A minibinder for the type VI secretion protein Hcp

The target was Hcp, a component of the type VI protein secretion system of Gammaproteobacteria.

Target sequence: MILVKFDKEIKGTSTVKGHEGWIEFNSYSLSIARHIQVQGADRDVGQAYMSELVLDKGADKTSPEFFIQSLVGKAFDKATIVVMHAAGAGKSSQKLLTIELVKPIVSSFSTCCAANCRPEEHISLNFVKINYKYNHFDGDIEKGSVEKSYDLIAKE

Starting binder sequence: SRRFRRESERFLRDLFREQGEYFSEEVQRDFRELFEQYYDDGDKAELYVQFMYRLKRVLPEQYRPEYQQRLLEVLRNN

Co-folded model of the target and the binder:
Amino acid sequence: MILVKFDKEIKGTSTVKGHEGWIEFNSYSLSIARHIQVQGADRDVGQAYMSELVLDKGADKTSPEFFIQSLVGKAFDKATIVVMHAAGAGKSSQKLLTIELVKPIVSSFSTCCAANCRPEEHISLNFVKINYKYNHFDGDIEKGSVEKSYDLIAKE
Amino acid sequence: SRRFRRESERFLRDLFREQGEYFSEEVQRDFRELFEQYYDDGDKAELYVQFMYRLKRVLPEQYRPEYQQRLLEVLRNN
Repeated sequence: MILVKFDKEIKGTSTVKGHEGWIEFNSYSLSIARHIQVQGADRDVGQAYMSELVLDKGADKTSPEFFIQSLVGKAFDKATIVVMHAAGAGKSSQKLLTIELVKPIVSSFSTCCAANCRPEEHISLNFVKINYKYNHFDGDIEKGSVEKSYDLIAKE
Repeated sequence: SRRFRRESERFLRDLFREQGEYFSEEVQRDFRELFEQYYDDGDKAELYVQFMYRLKRVLPEQYRPEYQQRLLEVLRNN
């Protein structure tokens, strides 16, 4: 399960305990690469490239808001993406992964629908800083967490 | 700062020259007006995301990473 909250303005439909009103997404993707070019005997290591974060969901009550945000181009203060791991019956879901984006902007909104299907929506977010946090669980017990951040402008 | 303005104006001039078929005079003016808002102690993070938002609407995907990196260099040095 993937839940997303934007700081200010977009209320979703999540009923997950502790994440009420968050927006449910089906998937996210992010890629990070460093271009390496070999010329003759030399190896030239390029700078890191980070893609936009792409989110996919079925149409829901938030769809018109994402449509408008992609046209207005207003940056948010923060977006928080949480990947939930299912817990046992009667227990809270576990946060496996938390991604926080600083100054995210909805750079694109695209939608497609086959006949008799729920519309699918693709939302791209650009940002200046990312925090990436992973929680390790052994059954229901959190064994630890690690997190790292990177600011594209500060290069650290 | 005067360095930030100089480097940003060079960056934009080079972008518009190198990718001229995608940058009409109206689009070029829109980018210059965007940057003008940030030269005097402006929020560089806001400028970056606003630039990338506009760039995505104009420049094909294969060319964007180069200019993303070049803008980040200007912002980092100022």

Every structure and outcome here reflects a computed picture of the interface, and none was measured at the bench.

The first variant put lysine in place of the binder's Glu73 and scored about level with the starting design, which remained the incumbent. Neither side chain made a steady contact with the target from this position on helix 4. The charge reversal thus had no evident interaction to make or break.

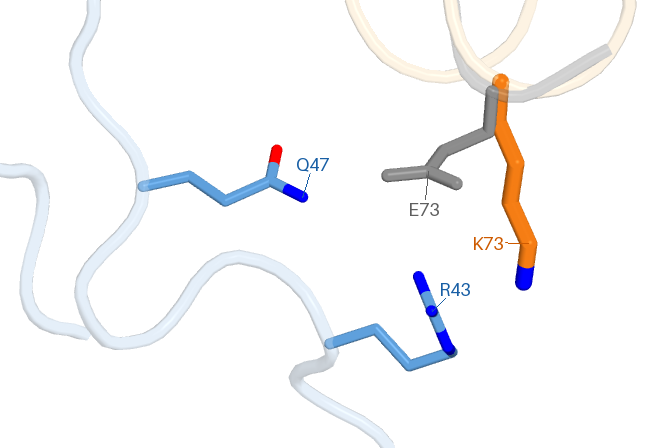
Lysine (orange) in place of the binder's Glu73 (gray), with target residues Arg43 and Gln47 in blue. The close-ups each come from a single predicted structure, whose polar contacts are dashed; only those that persist from model to model count as bonds in the text.

Methionine in place of Lys56, on binder helix 3, was predicted to be very harmful. The lysine had formed a salt bridge with the target's Glu52 and hydrogen bonds to its Ser107 and Ser108. Methionine has a similar reach but lacks the charged, hydrogen-donating tip, which may be why this variant could not be placed reliably on the target.

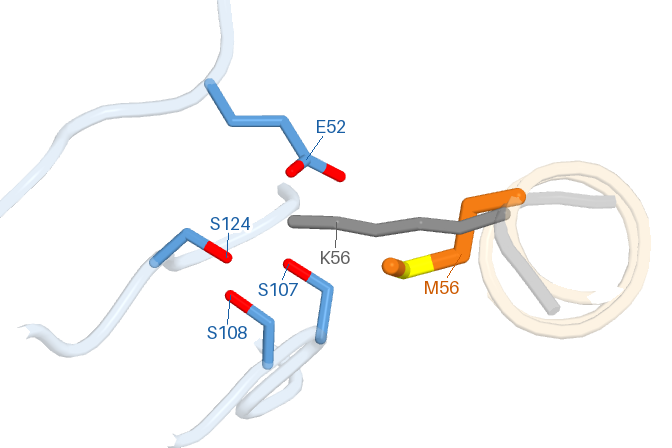
Methionine in place of binder Lys56, with target Glu52, Ser107, Ser108 and Ser124.

With proline in place of Val49, the binder scored below the incumbent. The valine, on helix 3, had rested against the target's Lys103, Ile105 and Phe127. Proline kept only Ile105 of these and added a backbone hydrogen bond to target Asn126. Nearby, binder Gln50 gained contact with Ile105, while binder Met52 lost Asn126. Poorer nonpolar packing, perhaps with distortion of the helix, probably outweighed the gains.

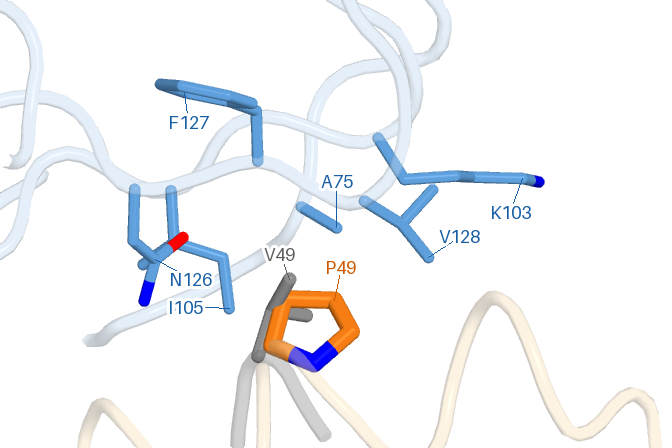
Proline in place of binder Val49, with target residues including Lys103, Ile105, Asn126 and Phe127.

Proline in place of the binder's Lys44 was predicted to be harmless but no help, and was not kept. Both residues only grazed the target's Ile153. Position 44 lay at the very start of helix 3, where a residue need not donate a helical hydrogen bond, and this likely explains why proline was tolerated.

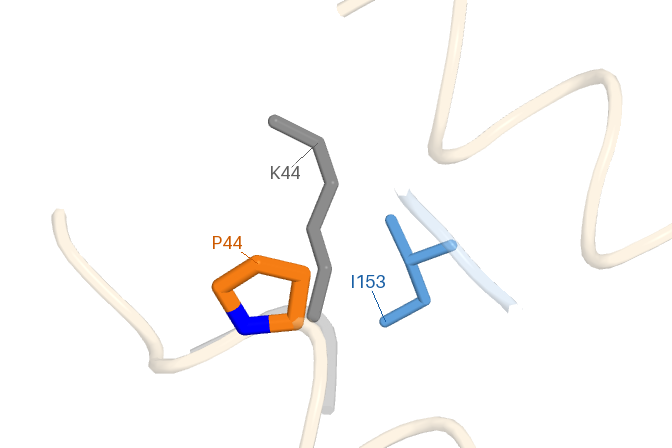
Proline in place of binder Lys44, beside target Ile153.

Arginine in place of the binder's Lys56 was computed to be unfavorable. It preserved the salt bridge to target Glu52 and the hydrogen bond to target Ser108, but lay against the neighboring Ser107 without bonding to it. Binder Val49 also lost its contacts with target Lys103 and Ile105. The charge was unchanged, so the broader head of arginine may have disturbed the seating of helix 3.

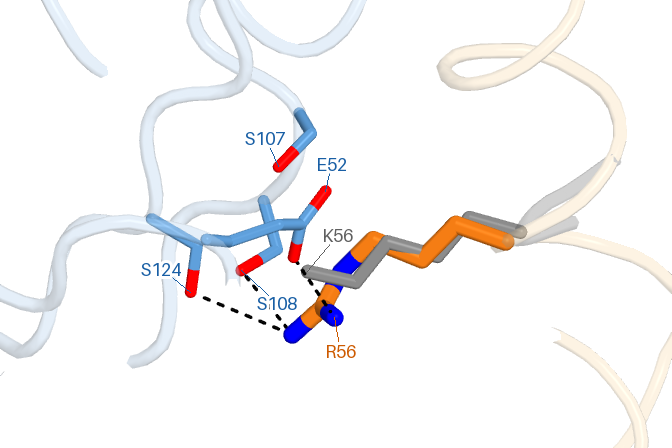
Arginine in place of binder Lys56, with target Glu52, Ser107, Ser108 and Ser124.

A variant with lysine in place of Arg76, on binder helix 4, scored above the incumbent and replaced it. The arginine had hydrogen-bonded to the backbone of target Leu152 and Ile153, but had also held its positive charge close to that of target Lys155. The new lysine lay against the target's Ala154 and Lys155 without that close approach of charges. In addition, binder Glu73 formed a salt bridge with Lys155, and binder Gln69 met target Tyr49. A better arrangement of charges around Lys155 plausibly more than repaid the lost hydrogen bonds.

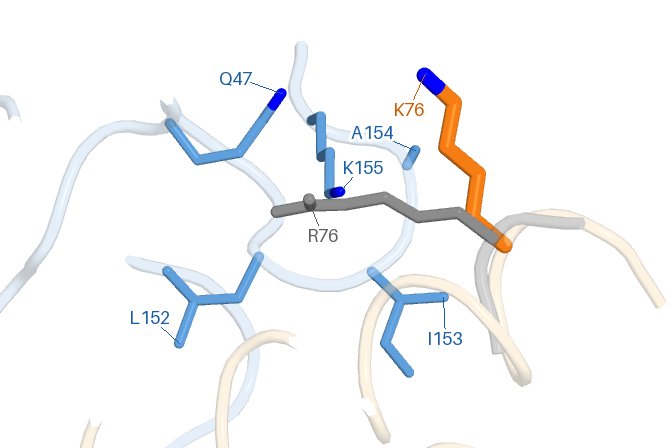
Lysine in place of binder Arg76, with target Gln47 and Leu152 through Lys155.

Aspartate in place of the binder's Glu7 was computed to be neutral, and the incumbent stood. Neither acid engaged the target steadily from this site on helix 1. The contact between binder Gln69 and target Tyr49 disappeared without apparent cost, suggesting that it mattered little.

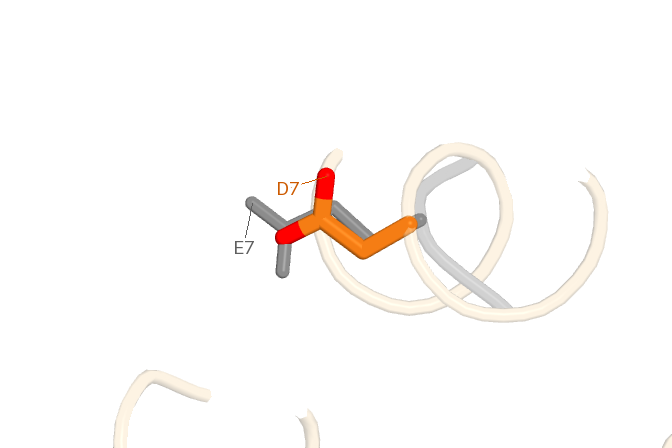
Aspartate in place of binder Glu7, with no target residue near enough to be drawn.

Leucine in place of Tyr53 left the binder scoring far below the incumbent. From helix 3, the tyrosine had hydrogen-bonded to the backbone of target Ser70, Leu71 and Gly73 while pressing against a surface that included target Ile105 and Ser107. No dependable binding arrangement emerged with leucine. A shorter, purely nonpolar side chain presumably could not stand in for a ring that both covered this surface and delivered a hydroxyl to the backbone.

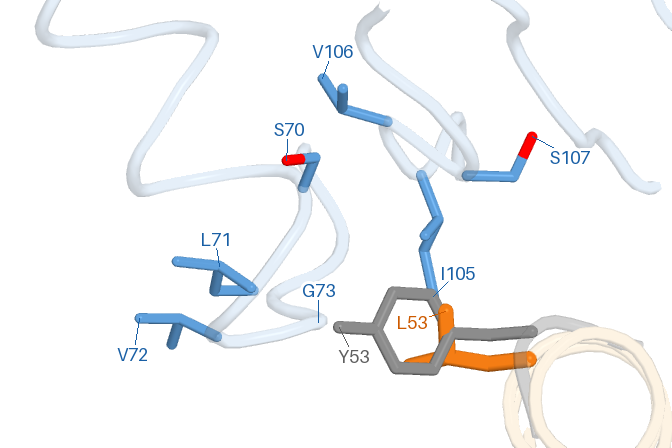
Leucine in place of binder Tyr53, with target Ser70 through Gly73 and Ile105 through Ser107.

Alanine in place of Leu72, on binder helix 4, was predicted to be helpful and was carried forward with Lys76. The leucine had packed against target Leu152 and Ile153, which alanine merely brushed. The gains came on helix 3: binder Tyr48 reached Ile153, and binder Val49 added contact with target Val128 and a backbone hydrogen bond to target Asn126. Binder Gln69 and Lys76 lost their respective contacts with target Tyr49 and Lys155. Removing bulk from one helix seems to have let the other settle more closely.

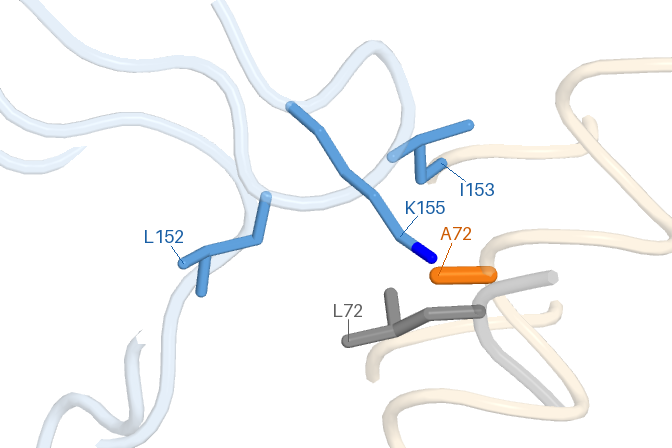
Alanine in place of binder Leu72, with target Leu152, Ile153 and Lys155.

Glutamate in place of the binder's Ala72 was computed to be strongly unfavorable. It touched target Leu152 and made a salt bridge with target Lys155, which binder Lys76 also contacted again. However, binder Val49 gave up its new interactions with the target's Asn126 and Val128, and binder Gln50 lost target Ile105. An added ion pair was apparently poor compensation for a looser fit along helix 3.

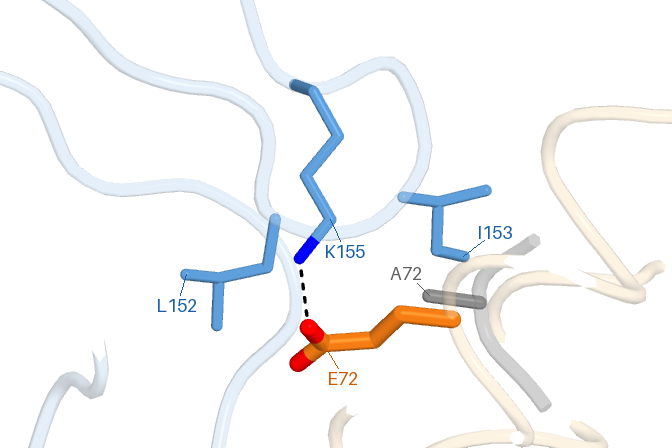
Glutamate in place of binder Ala72, with target Leu152, Ile153 and Lys155.

The variant carrying phenylalanine in place of the binder's Lys76 scored far below the incumbent. In the incumbent, the lysine lay along target Ile153 and Ala154 and hydrogen-bonded to the backbone of the latter. With phenylalanine, the binder's position became uncertain. A rigid ring with no hydrogen-bond donor may be ill suited to this loop, whose backbone both arginine and lysine had been able to engage.

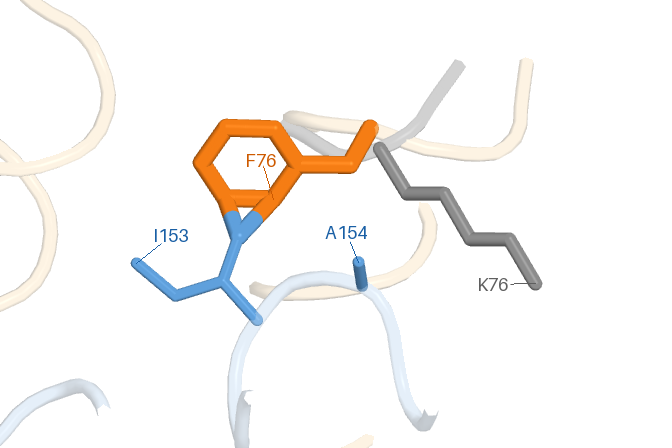
Phenylalanine in place of binder Lys76, with target Ile153 and Ala154.

Arginine in place of Gln69, on binder helix 4, was predicted to be markedly harmful. Both residues touched target Gln47, but only glutamine hydrogen-bonded to the backbone of target Ala48. The losses extended to helix 3, where binder Tyr48 parted from target Leu152, and binder Val49 lost its hydrogen bond to target Asn126 and its contact with target Val128. The neutral amide probably helped to position the binder in a way that the longer, charged side chain could not.

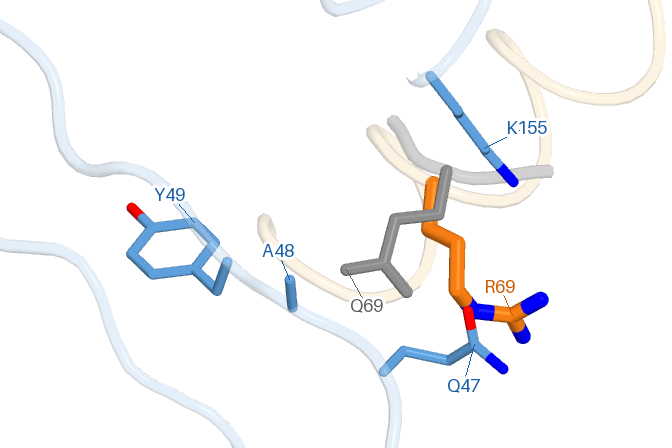
Arginine in place of binder Gln69, with target Gln47, Ala48, Tyr49 and Lys155.

Putting valine in place of the binder's Tyr48 was computed to be highly unfavorable. The tyrosine had spanned a nonpolar patch made of target Val128, Leu152 and Ile153, and without it no convincing complex was predicted. Valine is hydrophobic but was likely too short to cover that patch, and its branching next to the backbone may also have suited helix 3 poorly.

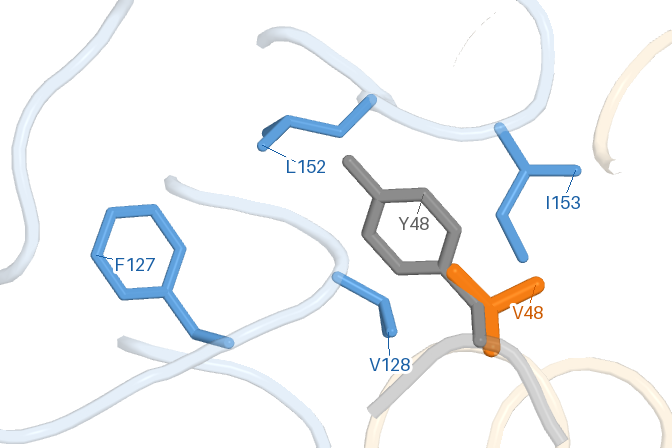
Valine in place of binder Tyr48, with target Phe127, Val128, Leu152 and Ile153.

Proline in place of the binder's Lys56 scored far below the incumbent. It removed the amino group that linked target Glu52, Ser107 and Ser108, and the variant found no well-defined position on Hcp. Proline may also have bent helix 3, although the earlier result with methionine suggested that losing the polar tip was damaging enough.

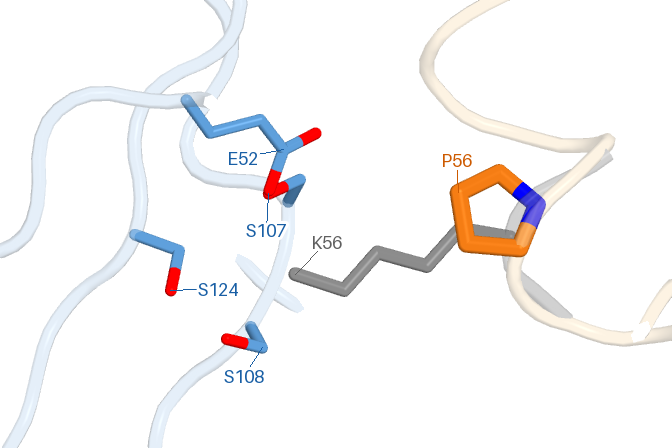
Proline in place of binder Lys56, laid onto the incumbent's pose, with target Glu52, Ser107, Ser108 and Ser124.

Tryptophan in place of Ala45, near the start of binder helix 3, was predicted to be severely harmful. The alanine's methyl group had sat against target Val128. The large indole ring probably could not be accommodated there, but the modelled complex was too uncertain to identify a particular clash.

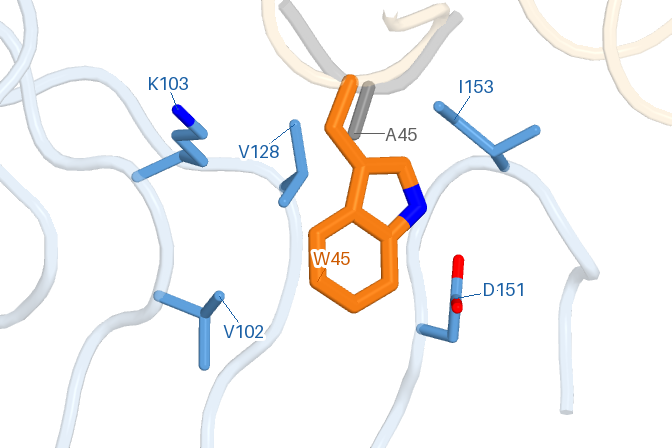
Tryptophan in place of binder Ala45, with target Val102, Lys103, Val128, Asp151 and Ile153.

Arginine in place of Lys56 was tried again, now in the binder carrying Ala72 and Lys76, and was computed to be very unfavorable. It still paired with target Glu52 and hydrogen-bonded to target Ser108 and the backbone of Ser107. Yet binder Tyr48 lost target Leu152, and binder Val49 lost both its contact with target Ile105 and its hydrogen bond to target Asn126. As before, arginine appeared to satisfy its immediate partners at the expense of packing elsewhere on the helix.

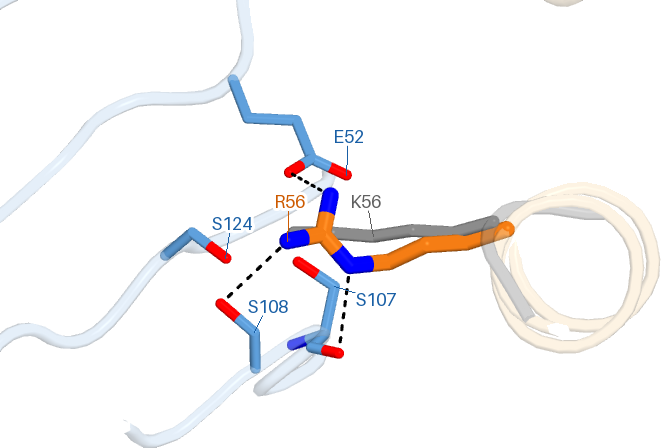
Arginine in place of binder Lys56, shown with target Glu52, Ser107, Ser108 and Ser124.

With lysine in place of Ala72, the binder scored far below the incumbent. The lysine lay against target Leu152, Ile153 and Lys155 and hydrogen-bonded to the Leu152 backbone, while binder Gln69 gained a hydrogen bond to Lys155. In exchange, the binder's Tyr48, Met52 and Pro65 lost their contacts with the target's Leu152, Asn126 and Tyr49, respectively. Leucine, glutamate and lysine had all fared worse than alanine here, which pointed to size as their shared liability.

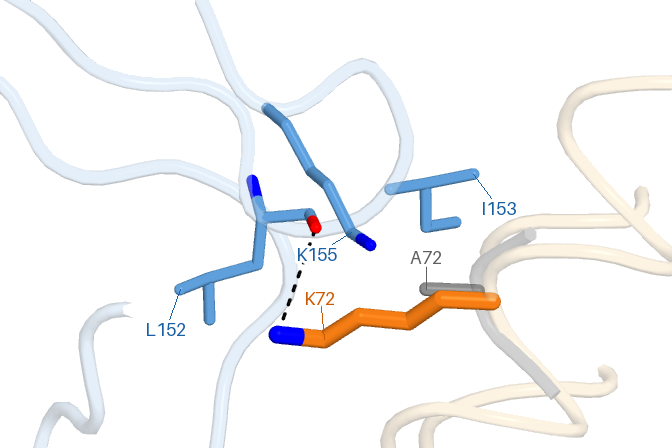
Lysine in place of binder Ala72, with target Leu152, Ile153 and Lys155.

Aspartate in place of the binder's Ala45 was computed to be favorable, and this variant became the incumbent. The aspartate preserved the contact with target Val128 and added a salt bridge to the adjacent Lys129, with no losses elsewhere. Unlike tryptophan, it seemed compact enough to fit, and its charge complemented a target lysine that alanine had left unused.

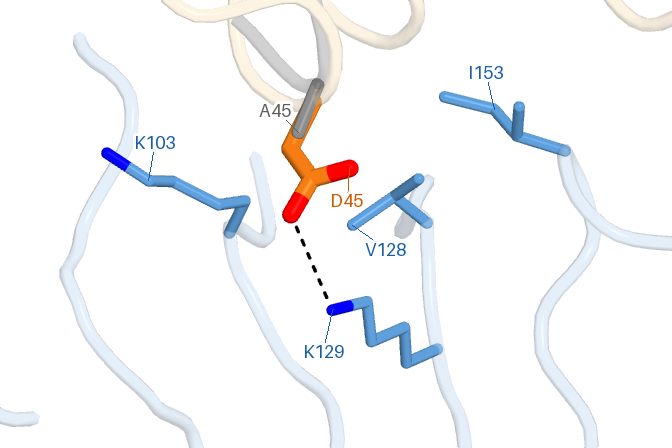
Aspartate in place of binder Ala45, with target Lys103, Val128, Lys129 and Ile153.

That variant was the best design overall. It combined lysine in place of Arg76, alanine in place of Leu72 and aspartate in place of Ala45, and it scored far above the starting design, with a confidently predicted interface.

Final binder sequence: SRRFRRESERFLRDLFREQGEYFSEEVQRDFRELFEQYYDDGDKDELYVQFMYRLKRVLPEQYRPEYQQRLAEVLKNN

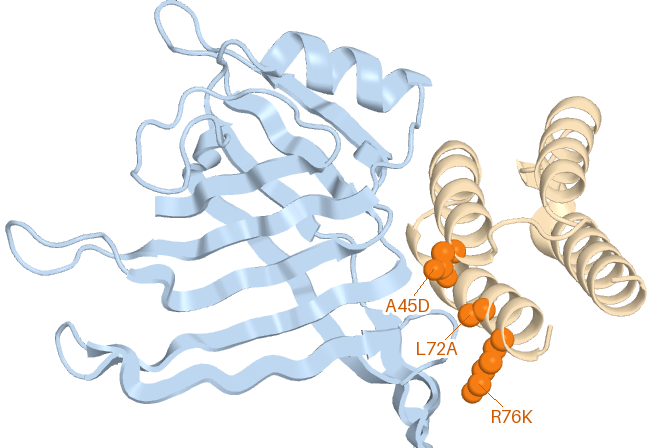
The whole final complex, with Hcp in pale blue, the binder in pale orange and the changed side chains Asp45, Ala72 and Lys76 as orange spheres.

The predictions favored a binder anchored by helix 3. Its key side chains were a broad ring, Tyr48, over the target's Val128, Leu152 and Ile153; a compact nonpolar residue, Val49, against the target's Ile105 and Phe127; and a hydroxyl-bearing ring, Tyr53, reaching the target backbone at Ser70, Leu71 and Gly73. At binder position 56, lysine suited the target's Glu52, Ser107 and Ser108 better than any replacement tried. A small acid was preferred at position 45, opposite target Lys129. The binder's Asp43 and Glu46 paired with target Lys103, and its Arg57 bonded to the target backbone, though no variant tested these three.

On binder helix 4, the predictions favored glutamine at 69 for the backbone of target Ala48, a very small residue at 72, and lysine at 76, with Glu73 available to pair with target Lys155. They disfavored bulk at binder positions 45 and 72, smaller aliphatic residues in place of the tyrosines at 48 and 53, arginine at 56 or 69, phenylalanine at 76, and proline within the body of helix 3. New salt bridges accompanied a predicted gain only when the packing of that helix against Hcp was preserved.